# Fitting a nanobody to a DUF6930 domain-containing protein

How does one binding surface accommodate grease, charge and bare backbone at once? That was the problem posed by this site on a DUF6930 domain-containing protein from Pseudomonadota, where methionines, leucines and isoleucines lay among helices bearing glutamates and loops offering hydrogen bonds.

Here was the target: MPIEPSDYAHNEAWLLFQLNEAPVMTEADGDFNAMAIMEVATGMIFGMELVQVSMSGLPEFLSRKLLADAEGQSGSRPQKLFIATEYHADDLVKVAEAMGIEVERVPAKDLSGITQEAREGFAAHVSGGRIQ

And here was the starting nanobody: QVQLVESGGRLVQTGGSLRLSCAASGDTFGLYAMGWFRQAPGKEREFVAAINPRRGSTYYADSVAGRFTISRDNAKNTVALQMNSLKPEDTAIYYCAAQQFVNLPRVKLYWGQGTQVTVSS

Here is the predicted structure of the unmutated complex.
């Protein structure tokens, strides 16, 4: 079942998703994926980290940073974090559960609708040359 | 930096209507979601409504759904909140909020100074 914003209270649930469709290319440091935290009820993004495409998922230190930044921007922790079943996120799951956040795995297709506008906005920002 | 300025808050009677406006200025490249939160005395700030720029997706708190409408003028980077069928429990300071994609992979959240809405019986 697709994740619908109207089913959730504000800050009840977050989701983790890949913001970029094409790798974020840099001159010096290789190619990256941008991983982001979205607050489900509002579609607002409260955390974002770059992860090298060569890494298998989010390592623990980036997972801690991503979740801490999202908490700082949103002002609180959610009850639940949705992660696509297909995304390797063992360290993030461990960090989230240590913070008292319940992790629920859902098929990636259930996240695609809610995340589409953010992914389009990021793509527009990157094509405008603002990544440095 | 983005600056947000709200306007339109005032005293209205129960059952009345009011339109709030918020203008974003400064370095507005990469602005994404905009919306409204409110805070009544002695209560925590609560979400009211949000709108995303490209698809125009709107989100509403249950307490205001069907009564409030959020809209956005992307050319002017302004967002408005049309509030109908106002009730005393809508009394609060209303804050505009906006998110912006910025350099390095960061999203920044900005708040306005707030505008007071008072609904009398």

I number residues sequentially along each chain, without an antibody scheme. Every structure and outcome here was computed, and none was checked by experiment. Each step began from the working design, meaning the best one up to that point.

## Step 1: P53H+F101G

Introducing P53H+F101G into the binder sharply decreased its predicted affinity. In CDR3, F101 had rested against the target's I45, G121, F122 and H125, while P53 in CDR2 had only grazed the target's E117. The variant could not be placed reliably. I suspected the loss of the aromatic ring, but the paired substitutions left the blame unassigned.

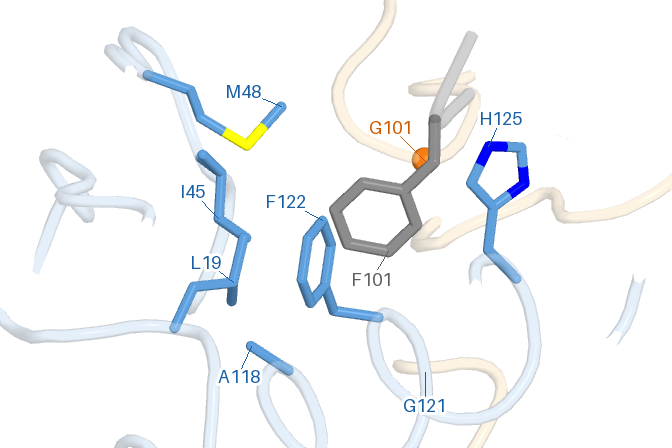
F101G, overlaid on the earlier pose near target I45, F122 and H125, with the old side chain gray, the new one orange and target residues blue. In every panel, a dashed line is a polar contact in that particular model; the text counts only contacts that most of the models share.

## Step 2: Q99Y

Q99Y greatly weakened modelled binding. This CDR3 glutamine had lain against the target's M44 and I45 and hydrogen-bonded to the I45 backbone. With tyrosine, no trustworthy pose emerged. Plausibly, a bulky, rigid ring could not reproduce the fit of a flexible amide.

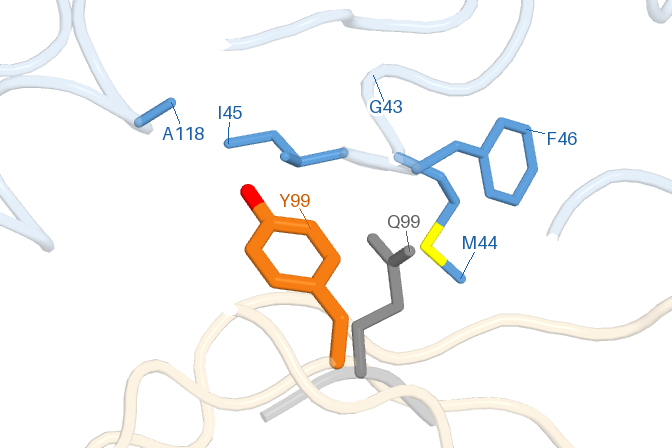
Q99Y beside target G43, M44 and I45.

## Step 3: F29I+R55H

The short version for F29I+R55H: likely no change in predicted binding. In CDR1, F29 had touched the target's H125 and R130, whereas isoleucine found no lasting partner. In CDR2, H55 kept the arginine's backbone hydrogen bond to the target's E117 and added a hydrogen bond to its E120. A loss and a gain may have cancelled, and the starting sequence remained the working design.

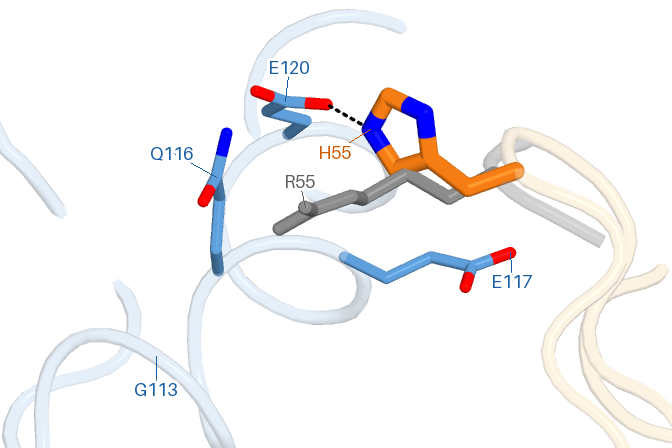
R55H near target Q116, E117 and E120.

## Step 4: Y32F+F101L

As far as binding the target went, Y32F+F101L was predicted to be detrimental. Y32 in CDR1 had hydrogen-bonded to the backbone of the target's G43 and leaned on its I45, E117 and A118. Phenylalanine removed the hydroxyl, while leucine at 101 removed the ring that had met the target's F122 and H125. Either could have mattered, and the new pose was too uncertain to interpret.

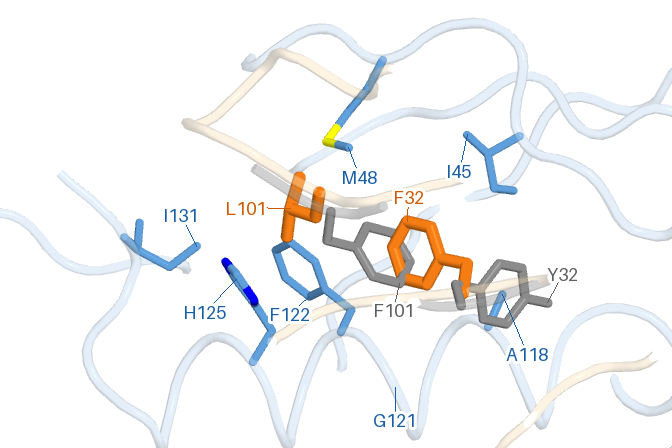
Y32F+F101L with target I45, A118, F122 and H125.

## Step 5: N52T

Introducing N52T increased the binder's computed affinity, and the variant became the working design. The CDR2 asparagine had simply rested against the target's E117; threonine both touched it and hydrogen-bonded to it. Elsewhere, the binder's S57 gave up its own bond to E117, and F101 reached the target's L19. My reading was that a short side chain put a hydroxyl in a good place for the carboxylate.

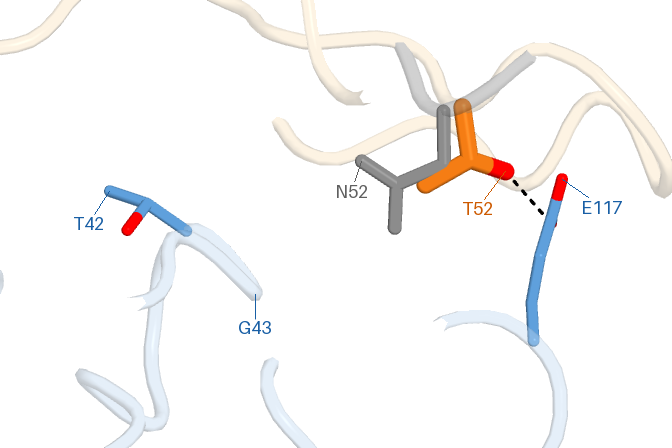
N52T with target T42, G43 and E117.

## Step 6: D27I

D27I severely weakened predicted binding and was dropped. In CDR1, D27 had formed a salt bridge with the target's R130, and the isoleucine variant had no dependable pose. Notice that this substitution both removed a charge and put a branched, greasy group in a polar spot. This step alone could not separate those effects.

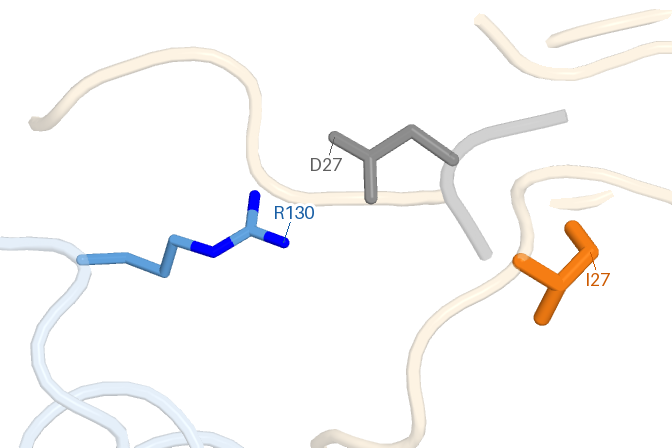
D27I, overlaid on the earlier pose, with target R130.

## Step 7: F29W+Y59R

In brief, the prediction for F29W+Y59R was little or no change, and neither was kept. F29 had contacted the target's H125, G128 and R130, but tryptophan merely brushed H125. In CDR2, R59 retained the tyrosine's contacts with the target's P5 and T42 and traded G43 for A41, hydrogen-bonding to its backbone. That bond may have offset both the poorer fit at 29 and a lost contact between binder P105 and target L50.

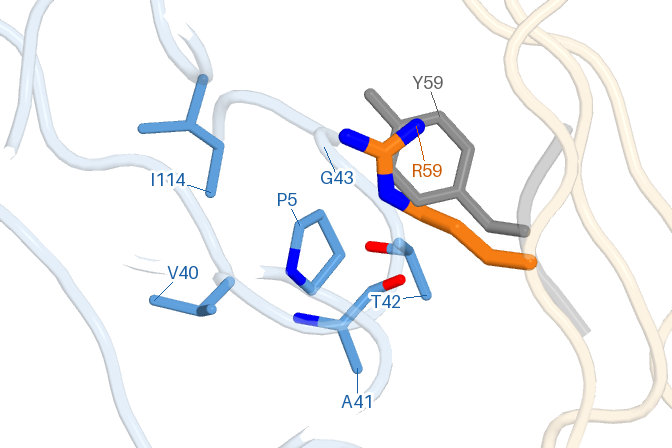
Y59R near target P5, A41 and T42.

## Step 8: A33Y+N103G

For modelled binding, A33Y+N103G was beneficial, and both entered the working design. In CDR1, A33 had scarcely reached the target's M44; tyrosine lay along its T42, G43 and M44 and hydrogen-bonded to the T42 backbone. In CDR3, N103 had lacked a stable partner, whereas the glycine's backbone bonded to the target's H125.

The binder also gained contacts from F101 to target A118 and L109 to target M44, and lost those from Y32 to target E117 and F47 to target H10. Perhaps tyrosine filled a gap while glycine let the loop turn, but the credit belonged to the pair.

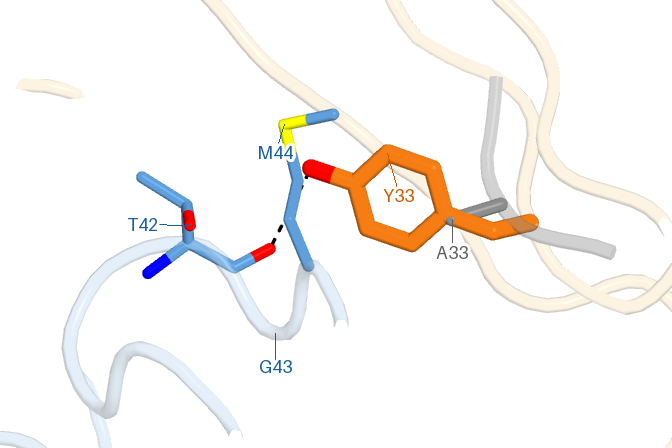
A33Y with target T42, G43 and M44.

## Step 9: P105S

Introducing P105S raised the expected affinity, and it too was carried forward. This CDR3 proline had touched the target's M48, L50, F122 and I131. Serine kept only L50, and the binder's F101 lost a backbone hydrogen bond to target H125. So the contacts did not explain the gain. Releasing proline's constraint on the loop was one possibility.

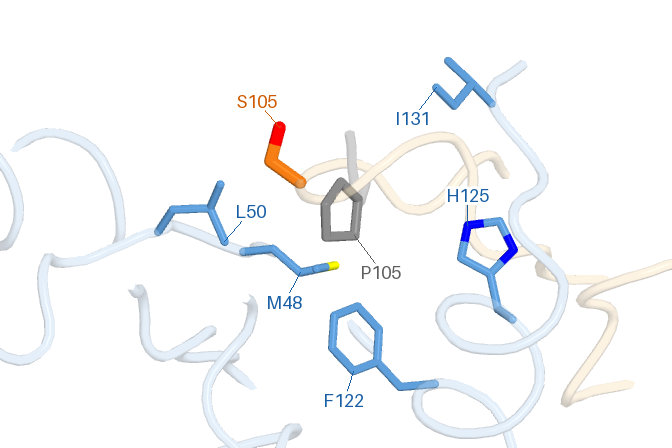
P105S among target M48, L50, F122 and I131.

## Step 10: L104M

L104M had no clear effect on computed binding, so leucine stayed. Both side chains at this CDR3 position met the target's V24 and L50, and methionine also reached its I131. Apparently either hydrophobic residue served this patch about equally well.

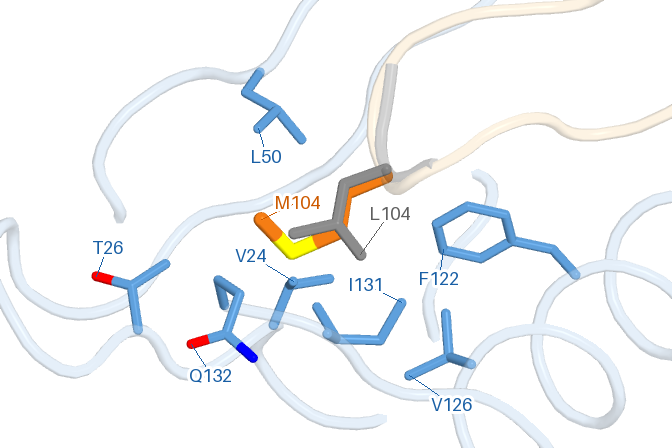
L104M with target V24, L50 and I131.

## Step 11: G56F

The short version for G56F: binding was predicted to stay about the same. Glycine and phenylalanine alike only skimmed the target's E117 from CDR2, and the binder's F101 lost touch with target A118. The added ring seemed to find nothing to settle against, and it was not retained.

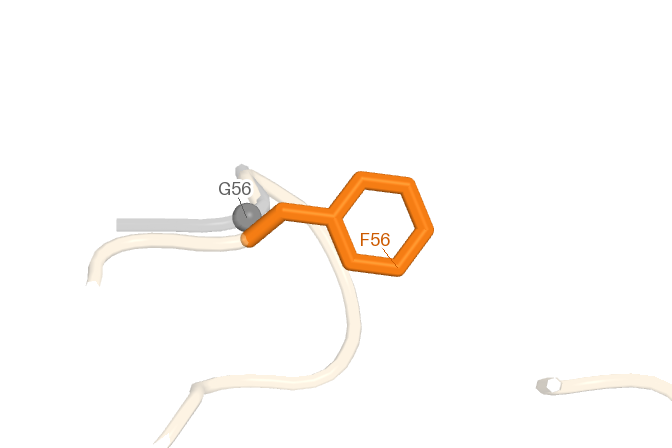
G56F, with no target residue close enough to be drawn.

## Step 12: Y59L+S105T

As far as predicted binding went, Y59L+S105T was detrimental. Leucine kept the target's P5 and T42 but lost the tyrosine's contact with G43. Threonine touched the target's L50 just as serine had, and binder F101 again parted from target A118. Thinner coverage of the target loop or awkward branching in CDR3 could have been responsible; both substitutions were discarded.

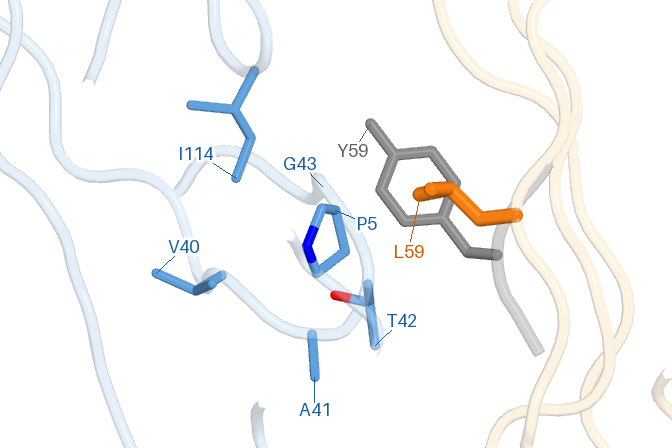
Y59L near target P5, T42 and G43.

## Step 13: D27S

Introducing D27S left the modelled affinity essentially unchanged, and aspartate stayed. Serine made no persistent contact, so the salt bridge to the target's R130 was gone. The binder's F29 shifted from target R130 to G129, and its F101 lost target A118. Now recall D27I. The bridge looked dispensable here, which suggested that isoleucine itself had been the trouble, although the working design had changed in between.

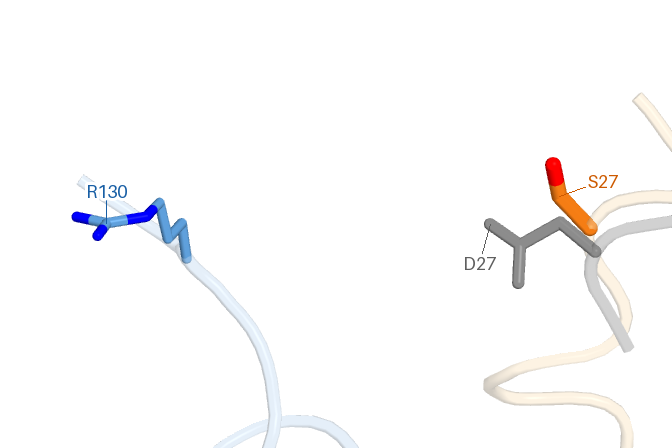
D27S with target R130.

## Step 14: T52R

T52R weakened predicted binding and was set aside. You might have expected arginine to pair with the target's E117, yet no salt bridge appeared. It lay against the target's G43 and E117, and threonine's hydrogen bond vanished. Binder F37 gained target T42, while binder Y59 and F101 lost target G43 and A118, respectively. Placement seemed to count for more than opposite charge.

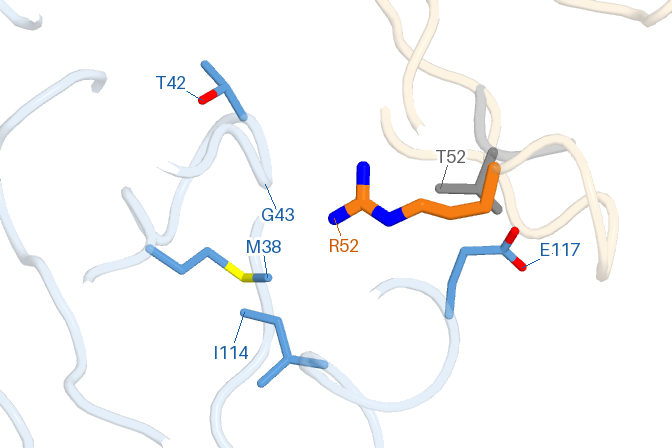
T52R with target T42, G43 and E117.

## Step 15: F29I+S105A

In short, the prediction for F29I+S105A was worse binding, and the working design stood. Isoleucine lost phenylalanine's contacts with the target's H125, G128 and R130, while alanine, like serine, touched its L50. Binder Y32 also lost target I45 and A118, and binder Q99 stopped leaning on target M44. Since F29I had been tolerated alongside R55H, I could not blame it alone.

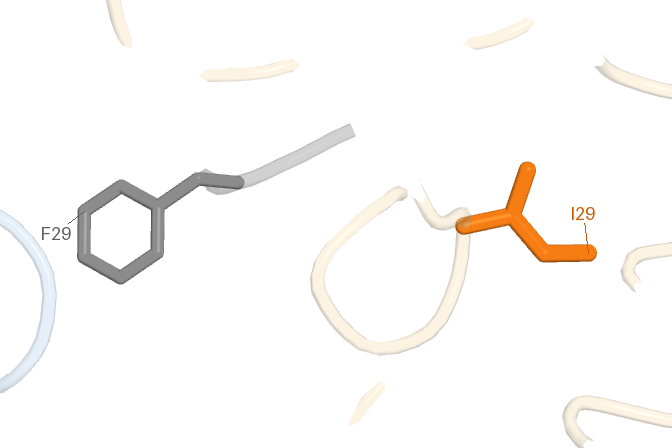
F29I, with the old binder overlaid on the new pose and no target residue close enough to be drawn.

## A33Y+N52T+N103G+P105S

The best design combined A33Y+N52T+N103G+P105S. It had a confidently modelled interface and was predicted to bind far better than the starting nanobody.

Its sequence was: QVQLVESGGRLVQTGGSLRLSCAASGDTFGLYYMGWFRQAPGKEREFVAAITPRRGSTYYADSVAGRFTISRDNAKNTVALQMNSLKPEDTAIYYCAAQQFVGLSRVKLYWGQGTQVTVSS

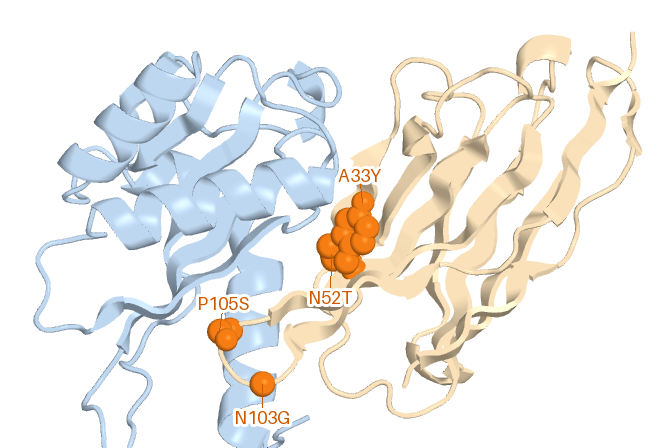
The whole final complex, with the target pale blue, the binder pale orange and side chains that differ from the start as orange spheres.

So what did the predictions favor? At the centre, they favored an aromatic F101 against the target's I45, M48, F122 and H125, flanked by hydrophobic binder residues at 104, 107 and 109. Along the target's loop from T42 to I45, they favored side chains that could both pack and bond to backbone, namely the binder's Y33 and Q99, with Y32 and Y59 adding aromatic cover. Facing the target's E117, they favored the short hydroxyl-bearing T52, supported by backbone bonds from the binder's R54 and R55. In CDR3, they preferred serine to proline at 105, and favored glycine at 103 in company with Y33.

They argued against a bulky ring at binder position 99, a long cation at 52 and a greasy branch at 27, where aspartate or serine sufficed. Replacing F101 also looked risky, though it was only tried in pairs. Extra bulk at 56 or extra reach at 104 bought nothing. Overall, the predictions favored keeping the aromatic centre and surrounding it with well-placed hydrogen bonds.